# Side-chain changes in a minibinder against archaeal thioredoxin

Target, an archaeal thioredoxin: MIKEFDGDFEVIKRAKHALLWFSSPGCPPCKMIEPFMHELSERYKEVEFWEVDIEKYPRVAQTFEILNVPTLVYLKKGGEVDRQNLVRRKEEVEERLKKLLKV

Starting binder: NEALAEWAERQIRRAGRAIRRVIRRGELRRARRLLRRAREITDRFMRLYGHLPEMARVRALFERTYDELQRLIDAQ

Modelled complex:
Amino acid sequence: MIKEFDGDFEVIKRAKHALLWFSSPGCPPCKMIEPFMHELSERYKEVEFWEVDIEKYPRVAQTFEILNVPTLVYLKKGGEVDRQNLVRRKEEVEERLKKLLKV
Amino acid sequence: NEALAEWAERQIRRAGRAIRRVIRRGELRRARRLLRRAREITDRFMRLYGHLPEMARVRALFERTYDELQRLIDAQ
């Protein structure tokens, strides 16, 4: 399942693996990827999927230096190890999820 | 395509405001890094969507916005 960020980073920092999906309302590219983001969240249960609304949390977007949406940020124990801008295809995300889960 | 162009313009303006804020704080190394990333993202967007007629105005906006920011950084 994809969880909606609520301002508390401690849960995310404790996760062994997390994916932060930065988005905003009325984002056509965000809507285009939404179906496969939900599909991947159900298939990759070892990864915590979080959606972060950059309009609700502009300071979080600034901290992560988010210049556009959608942007996916991959975390290991709260540390960023990778990111993707302008994602269009499920395979692009799945390749990164498999890489994230490799030790 | 019109909704996508409007969205792209909003992203350019958001990135521009973020980078201007960093310049005003005097964080020029960070501003250069962010501008470089903003150009890379926009170049990728244009490779994907730049053939669409609506993107002419998006191209004009990012050129004006990012060139102005570069000049501000260089003038510091």
């Amino acid at each position: 399942m994809i969880k909606e960020f609520d301002g508390d980073f401690e849960v995310i920092k404790r996760a062994k693996h997390a994916l932060l999906w930065f988005s905003s309302p009325g984002c056509p590219p965000c809507k285009m990827i939404e179906p496969f983001m939900h599909e991947l969240s159900e298939r990759y249960k070892e990864v915590e999927f979080w959606e972060v609304d950059i309009e609700k949390y502009p300071r979080v977007a600034q901290t992560f230096e988010i210049l556009n949406v959608p942007t996916l940020v991959y975390l290991k124990k709260g540390g960023e190890v990778d990111r993707q801008n302008l994602v269009r295809r499920k395979e692009e995300v799945e390749e990164r999820l498999k890489k994230l889960l490799k030790v | 395509n019109e909704a996508l162009a409007e969205w792209a313009e909003r992203q350019i303006r958001r990135a521009g405001r973020a980078i201007r804020r960093v310049i005003r704080r005097g964080e020029l190394r960070r501003a250069r890094r962010l501008l470089r990333r903003a150009r890379e993202i926009t170049d990728r967007f244009m490779r994907l969507y730049g053939h669409l007629p609506e993107m002419a105005r998006v191209r004009a906006l990012f050129e004006r916005t990012y060139d102005e920011l570069q000049r501000l950084i260089d003038a510091q």

All structures and binding outcomes described here were predicted by computation, and none was measured.

## Leu48→Glu, Leu69→Ile and Gln70→Glu

Per the model, Leu48→Glu, Leu69→Ile and Gln70→Glu together probably left recognition of the target intact. On binder helix 2, Leu48 had rested against the target's Arg88, and glutamate kept that contact while adding a salt bridge. The binder's Arg44 also gained a hydrogen bond to the backbone of target Asn85. Binder positions 69 and 70, on helix 3, made no lasting target contact before or after.

The new charge pair may have repaid little more than the cost of shedding water. The starting binder remained the parent, the best design so far and the basis for the next mutant.

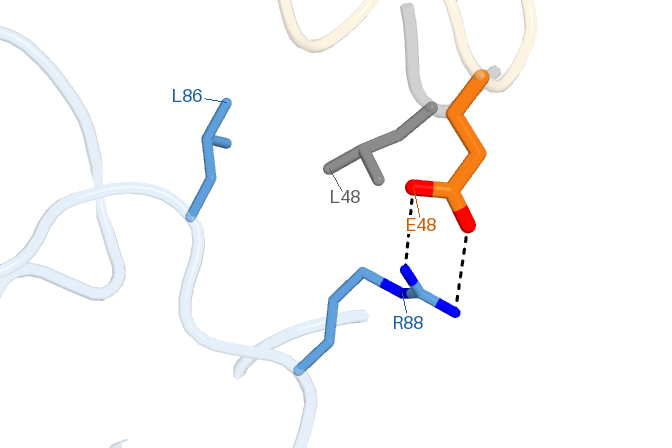
Leu48→Glu, with the old side chain in gray, the new one in orange, and target Leu86 and Arg88 in blue. Throughout, dashed lines are the polar contacts of just the one model drawn; the text follows the consensus of the predictions, so the two can differ.

## Leu48→Phe

Under Leu48→Phe, predicted binding was essentially unaffected. Phenylalanine lay against target Arg88 just as leucine had and found no new partner, suggesting that this site gained nothing from a larger hydrophobic surface. The parent was kept.

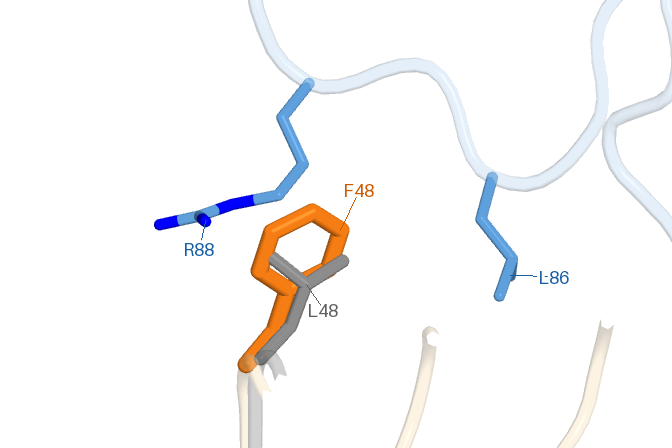
Leu48→Phe beside target Leu86 and Arg88.

## Arg30→Asn, Ala38→Phe and Phe45→Trp

The mutant carrying Arg30→Asn, Ala38→Phe and Phe45→Trp was predicted to bind about as well as the parent. Among these helix 2 residues, Trp45 kept the contact with target Leu86 and also reached target Pro29, while Phe38, like alanine, only grazed target Leu67. Binder positions 30 and 37 both lost their salt bridges to target Glu65, although the binder's Arg37 now lay against target Leu67 and its Leu4 against target Pro28.

Either those salt bridges were dispensable or the added packing offset their loss. None of the changes was carried forward.

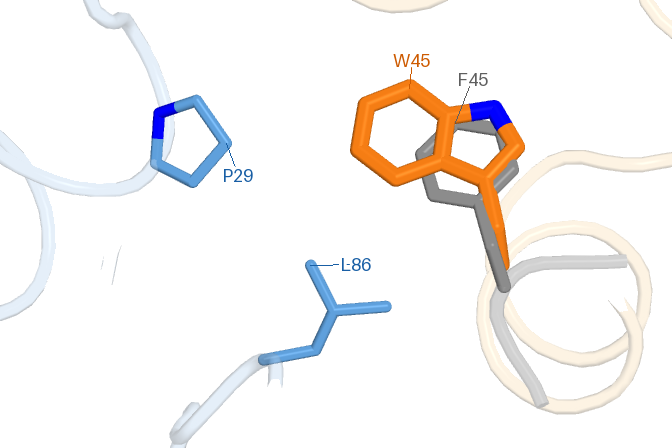
Phe45→Trp with target Pro29 and Leu86.

## Leu34→Pro and Tyr49→Lys

According to the model, Leu34→Pro with Tyr49→Lys probably impaired recognition severely. Leu34 had packed against target Glu65, whereas proline merely brushed target Leu67. Tyr49 had lightly touched target Met32 and Arg88, and lysine put a positive charge near that arginine. The binder also lost Arg30's salt bridge to target Glu65 and Phe45's contact with target Leu86.

Proline cannot donate a backbone hydrogen bond and may have distorted helix 2, though charge repulsion could also have contributed. The parent stood.

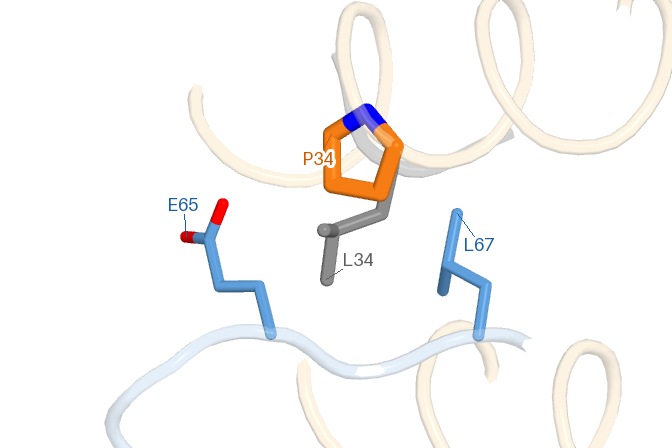
Leu34→Pro near target Glu65 and Leu67.

## Leu34→Lys, Ile41→Gln and Phe45→Val

With Leu34→Lys, Ile41→Gln and Phe45→Val, computed binding was worse. Ile41, on helix 2, had nestled among target Leu67, Asn68, Asn85 and Leu86. Glutamine hydrogen-bonded to the asparagines but let go of the leucines. The smaller Val45 scarcely reached target Leu86, and the binder's Ala15 parted from target Leu67.

There were gains, including a salt bridge from Lys34 to target Glu65 and contact between binder Trp7 and target Leu86, but these apparently could not replace the lost hydrophobic packing. The mutant was set aside.

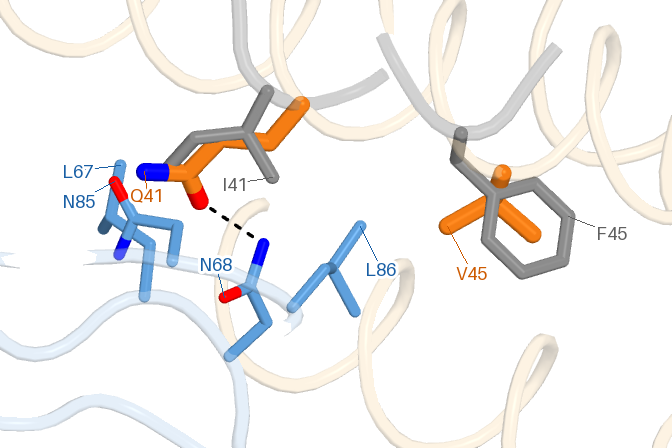
Ile41→Gln and Phe45→Val with target Leu67, Asn68, Asn85 and Leu86.

## Ala15→Tyr and Arg44→Met

As a variant of the parent, Ala15→Tyr with Arg44→Met was a comparably effective binder in the prediction. Position 15, on helix 1, still met target Leu67, and position 44, on helix 2, still met target Leu86. Both replacements offered nonpolar surface suited to leucine, but neither acquired another partner. The parent was unchanged.

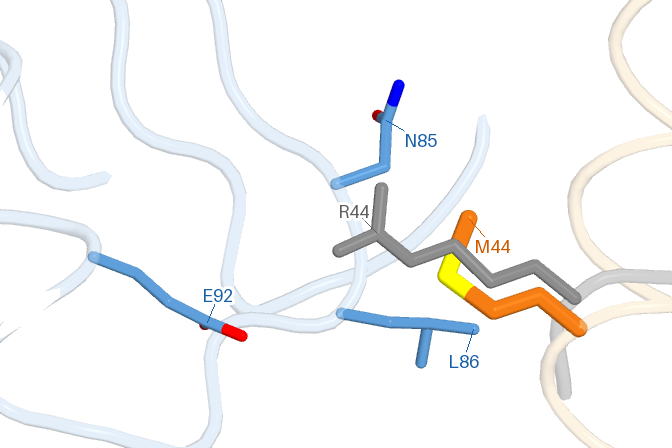
Arg44→Met with target Asn85, Leu86 and Glu92.

## Trp7→Met and Gln11→Asp

Per the model, Trp7→Met with Gln11→Asp probably enhanced recognition of the target. On helix 1, Trp7 had covered target Cys27, Pro28, Pro29 and Val69 and hydrogen-bonded to the Val69 backbone. Methionine gave up that bond and the Pro28 contact. Asp11, like glutamine, sat against target Asn68 and hydrogen-bonded to the backbone of target Val69.

These contacts did not explain the improvement, and neither change could be credited alone. The double mutant became the parent.

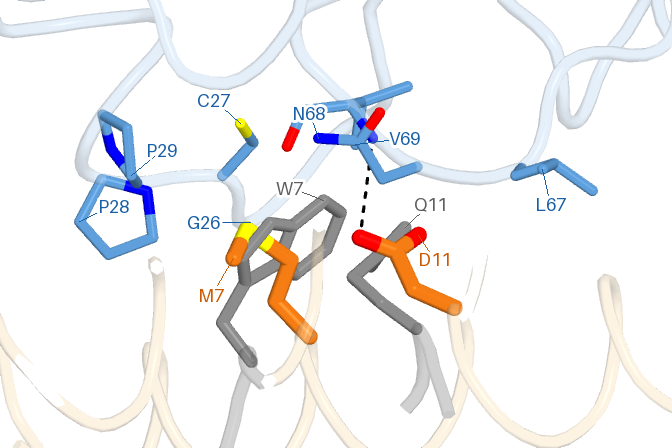
Trp7→Met and Gln11→Asp facing the target stretches Gly26 to Pro29 and Leu67 to Val69.

## Arg10→Pro, Arg30→Lys and Ile41→Tyr

Under Arg10→Pro, Arg30→Lys and Ile41→Tyr, modelled binding was far worse. Proline removed Arg10's hydrogen bond to the backbone of target Gly26, and the neighboring binder Asp11 lost its bond to target Val69. Tyr41 held on to target Asn68 and Leu86 but not Leu67 or Asn85. Lys30 preserved the salt bridge to target Glu65.

New contacts, including a salt bridge from binder Arg44 to target Glu92, did not rescue the mutant. A disturbed helix 1 and an oversized residue at 41 were both plausible causes, and the parent was retained.

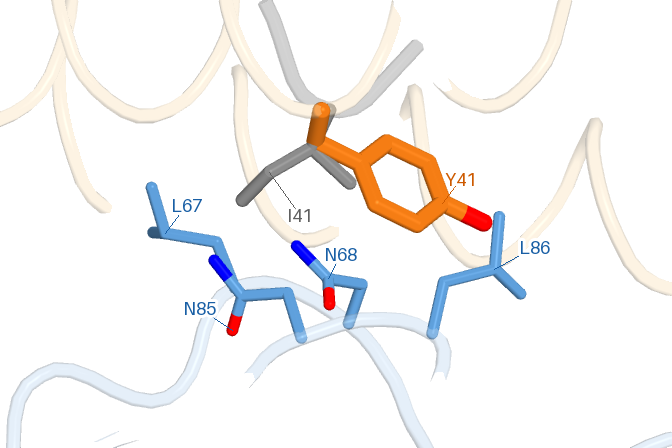
Ile41→Tyr among target Leu67, Asn68, Asn85 and Leu86.

## Arg10→Lys and Asp11→Ser

The mutant combining Arg10→Lys and Asp11→Ser was predicted to be a weaker binder than the parent. Lysine kept the positive charge but lost the hydrogen bond to target Gly26, making only a glancing contact with target Glu55. Serine lost the bond to target Val69 and hardly touched target Asn68.

Such backbone bonds depend on reach and geometry, which these otherwise polar substitutes seemed to lack. Neither change was kept.

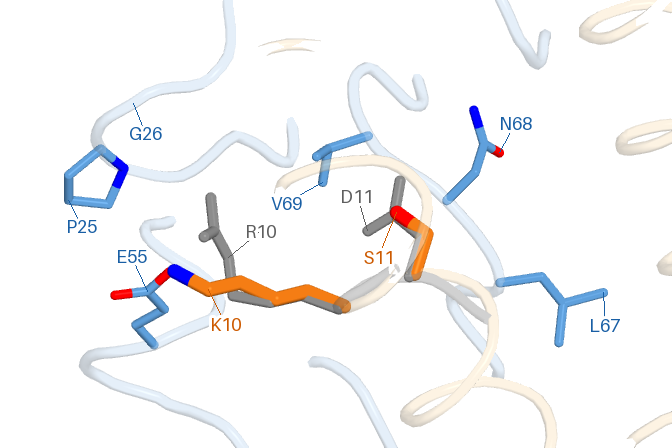
Asp11→Ser and Arg10→Lys with target residues including Gly26, Glu55, Asn68 and Val69.

## Arg10→Ile and Leu34→Phe

In the model, Arg10→Ile with Leu34→Phe probably impaired recognition greatly. Isoleucine, whose side chain cannot form hydrogen bonds, lost the link to target Gly26 and found no stable alternative. Phe34 leaned on target Glu65 as leucine had.

The contacts pointed toward position 10, although a cost from the bulkier ring at 34 could not be excluded. The parent stayed in place.

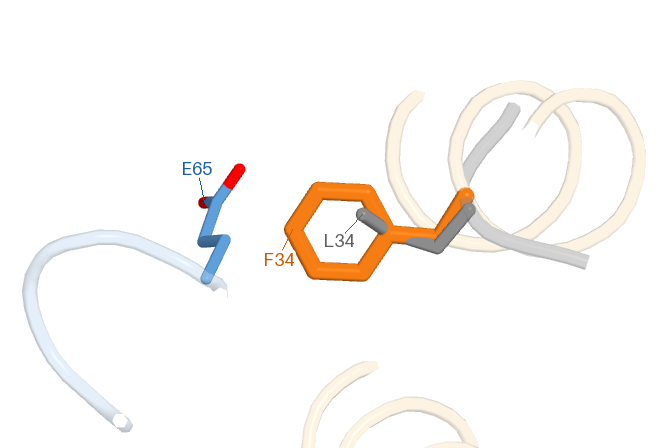
Leu34→Phe next to target Glu65.

## Ile41→Lys

Under Ile41→Lys alone, predicted binding was far worse. Isoleucine had fitted among target Leu67, Asn68, Asn85 and Leu86, but the mutant could not be placed reliably on the target, so its contacts were unknown. The likely problem was burying a charge between leucines with no acidic partner. The change was dropped.

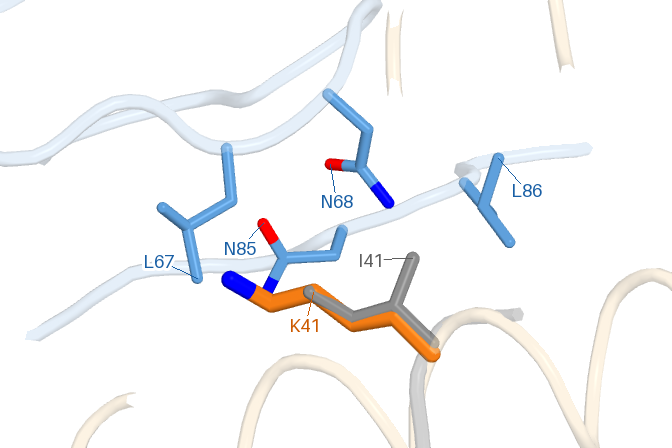
Ile41→Lys with target Leu67, Asn68, Asn85 and Leu86.

## Arg30→Tyr and Arg37→Trp

Relative to the parent, Arg30→Tyr with Arg37→Trp gave a much weaker predicted binder. Both arginines had formed salt bridges with target Glu65. Tyr30 substituted packing and a hydrogen bond, while Trp37 lay on target Leu67 and Arg83, removing a close approach of like charges with the latter.

Lost charge pairing was an incomplete explanation, because the same bridges had vanished harmlessly in the mutant containing Arg30→Asn. That mutant still had arginine at 37, so the remaining positive charge, or the absence of a rigid indole there, may have mattered. The parent was kept.

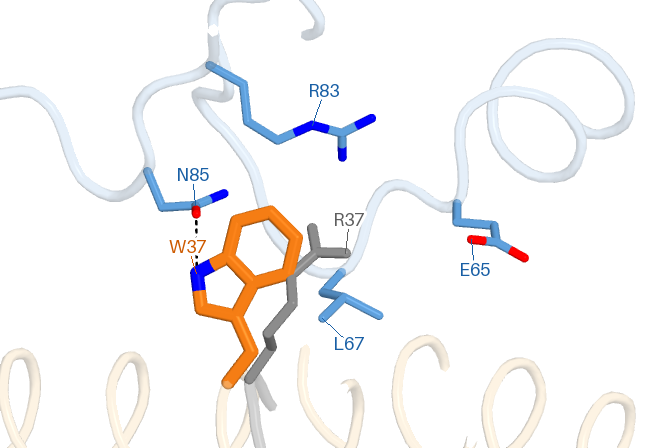
Arg37→Trp with target Glu65, Leu67, Arg83 and Asn85.

## Met7→His

Per the model, Met7→His probably enhanced recognition of the target. Histidine retained the contacts with target Cys27, Pro29 and Val69, and added packing on Pro28 and a hydrogen bond to the Val69 backbone.

A compact polar ring seemed well suited to lying against prolines while bonding to exposed backbone. Tryptophan had made the same contacts, but only alongside binder Gln11, so the two rings were not compared directly. His7 joined the parent.

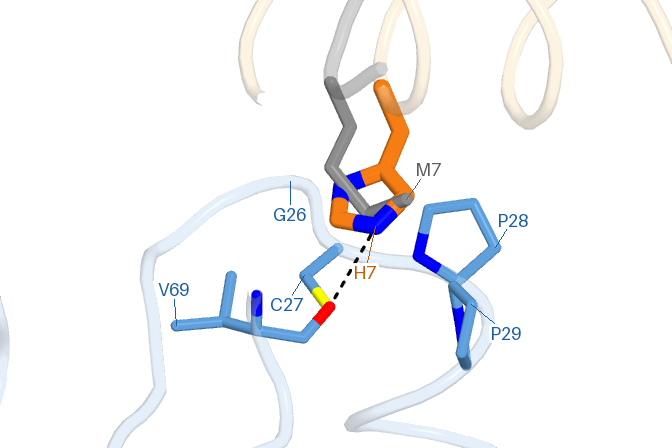
Met7→His against target Gly26, Cys27, Pro28, Pro29 and Val69.

## Arg14→Trp, Ala18→Leu and Arg44→Ala

With Arg14→Trp, Ala18→Leu and Arg44→Ala, computed binding was better. On helix 1, Arg14 had touched target Ile54 and formed a salt bridge with target Glu55. Tryptophan gave up the bridge but spread across target Ile54, Pro58, Ala61 and Leu67 and hydrogen-bonded to the backbone of target Ile66. Leu18 reached target Gln62 and Glu65, which alanine had not. Ala44 lost arginine's bond to the backbone of target Asn85 and most of its contact with target Leu86.

An indole covering a nonpolar patch was an attractive explanation, though not an isolated one. All three changes were carried forward.

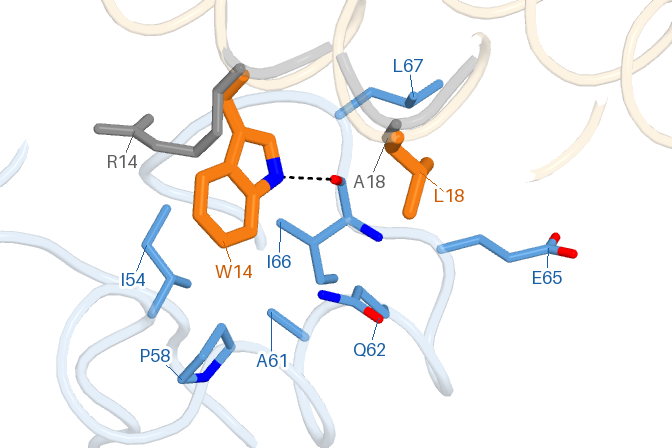
Arg14→Trp and Ala18→Leu with target Ile54, Pro58, Ala61, Gln62 and Glu65 to Leu67.

## Arg30→His, Ile41→Trp and Ala44→Tyr

The mutant bearing Arg30→His, Ile41→Trp and Ala44→Tyr was expected to bind far more weakly than the parent. His30 made a hydrogen bond to target Glu65 in place of a salt bridge, and Trp41 lost target Leu67 and Asn85, as tyrosine had. Tyr44 settled against target Leu86 and Arg88. Among other shifts, binder Arg33 lost its bridge to target Glu65 and binder Phe45 left target Leu86.

A large ring at 41 may have pushed helix 2 out of position. The mutant was not retained.

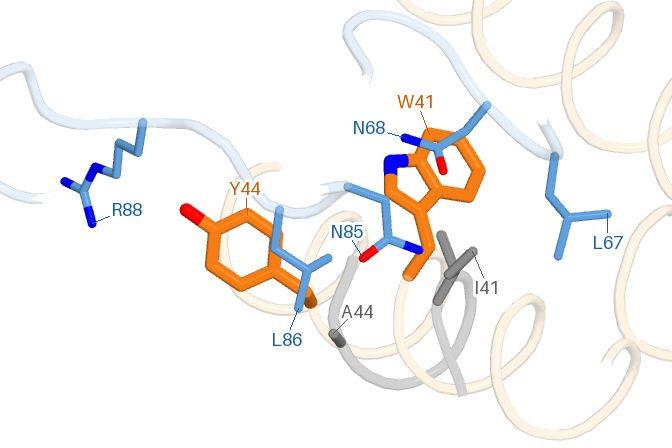
Ile41→Trp and Ala44→Tyr with target Leu67, Asn68, Asn85, Leu86 and Arg88.

## Leu18→Ser

According to the model, Leu18→Ser probably left recognition intact. Serine surrendered leucine's packing on target Gln62 and Glu65 and only skimmed target Ile66. That packing therefore appeared to be worth little, suggesting that the earlier gain owed more to Arg14→Trp or Arg44→Ala. The parent kept Leu18.

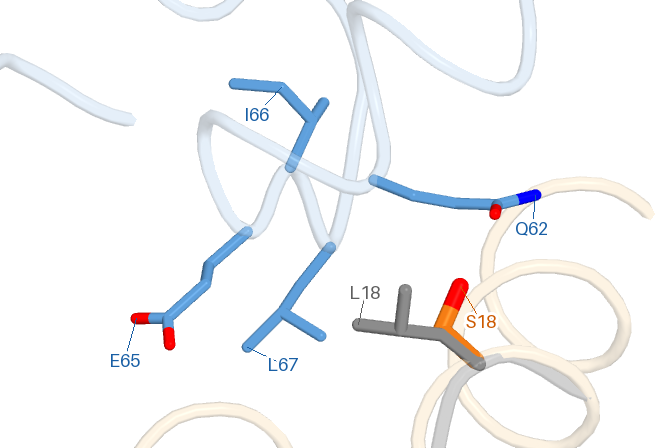
Leu18→Ser near target Gln62, Glu65, Ile66 and Leu67.

## His7→Phe, Asp11→Gln and Leu48→Glu

Under His7→Phe, Asp11→Gln and Leu48→Glu, modelled binding was worse. Phe7 covered the same target residues as histidine but could not hydrogen-bond to target Val69. Gln11 reproduced aspartate's contacts, and Glu48 exchanged packing on target Arg88 for a salt bridge. Elsewhere in the binder, Leu4 slid from target Pro29 to Pro28, Ile19 and Arg37 met target Leu67, and Phe45 lost target Leu86.

Because Glu48 had been tolerated before, position 7 or 11 was the likelier source of the decline. The parent stood.

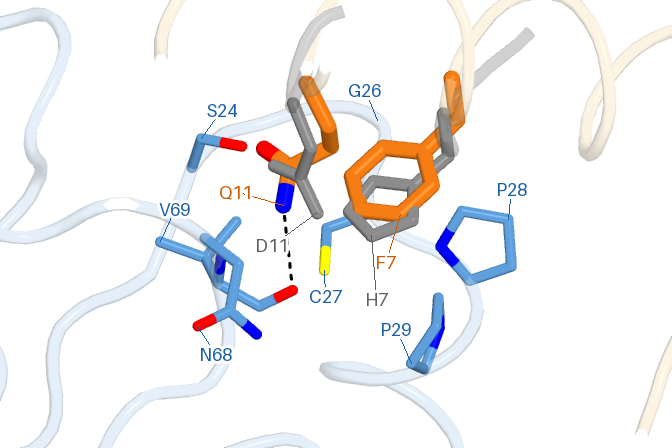
His7→Phe and Asp11→Gln with target residues including Cys27, Pro28, Pro29, Asn68 and Val69.

## Ile19→Leu and Leu48→Ile

As a variant of the parent, Ile19→Leu with Leu48→Ile was predicted to be about equally effective. Position 19, on helix 1, had no persistent target contact with either side chain, and Ile48 rested on target Arg88 as leucine had. Altered branching seemed to matter little at these sites, and the parent was kept.

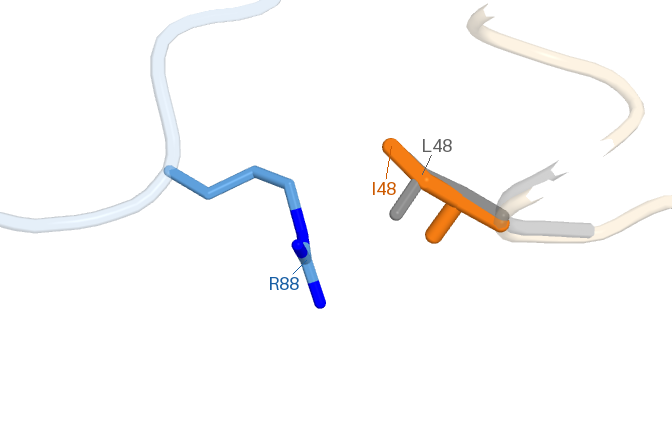
Leu48→Ile beside target Arg88.

## The resulting design

The best design overall: NEALAEHAERDIRWAGRLIRRVIRRGELRRARRLLRRAREITDAFMRLYGHLPEMARVRALFERTYDELQRLIDAQ

It differed from the start by Trp7→His, Gln11→Asp, Arg14→Trp, Ala18→Leu and Arg44→Ala. Its predicted binding was far better, and its interface was modelled with confidence.

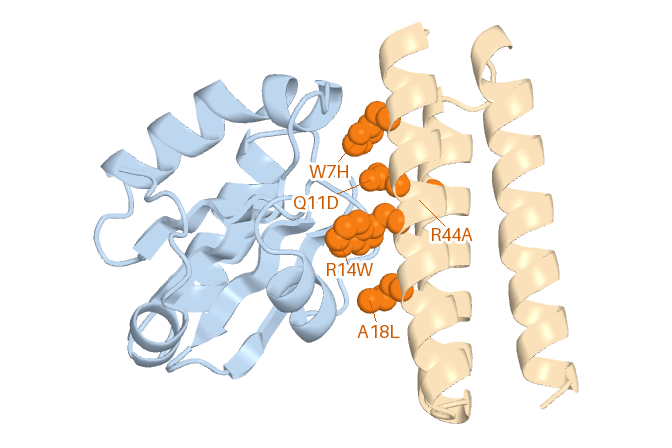
The whole final complex, with the target in pale blue, the binder in pale orange and the side chains that differ from the start as orange spheres.

## What the predictions favored for this target

On binder helix 1, the predictions favored side chains able to hydrogen-bond to the backbone of the target's loops. Arg10 bonded to target Gly26, and every mutant that replaced it fared worse, though always with other changes present. His7 and Asp11 bonded to target Val69, with the histidine ring also covering target Cys27 to Pro29. Trp14 combined a bond to target Ile66 with broad nonpolar packing. Of these, only histidine's advantage over methionine was shown by a single change.

On helix 2, they favored a medium-sized aliphatic residue, Ile41, between target Leu67 and Leu86, with an aromatic residue at binder position 45 alongside. The binder's Arg30, Arg33, Leu34 and Arg37 surrounded target Glu65, although not every salt bridge there appeared essential. Binder positions 15, 18, 44 and 48 tolerated quite different side chains.

The predictions argued most directly against lysine at binder position 41. Combined changes also cautioned against glutamine or large rings there, proline within either contacting helix, tryptophan at 37 and a positive charge beside target Arg88.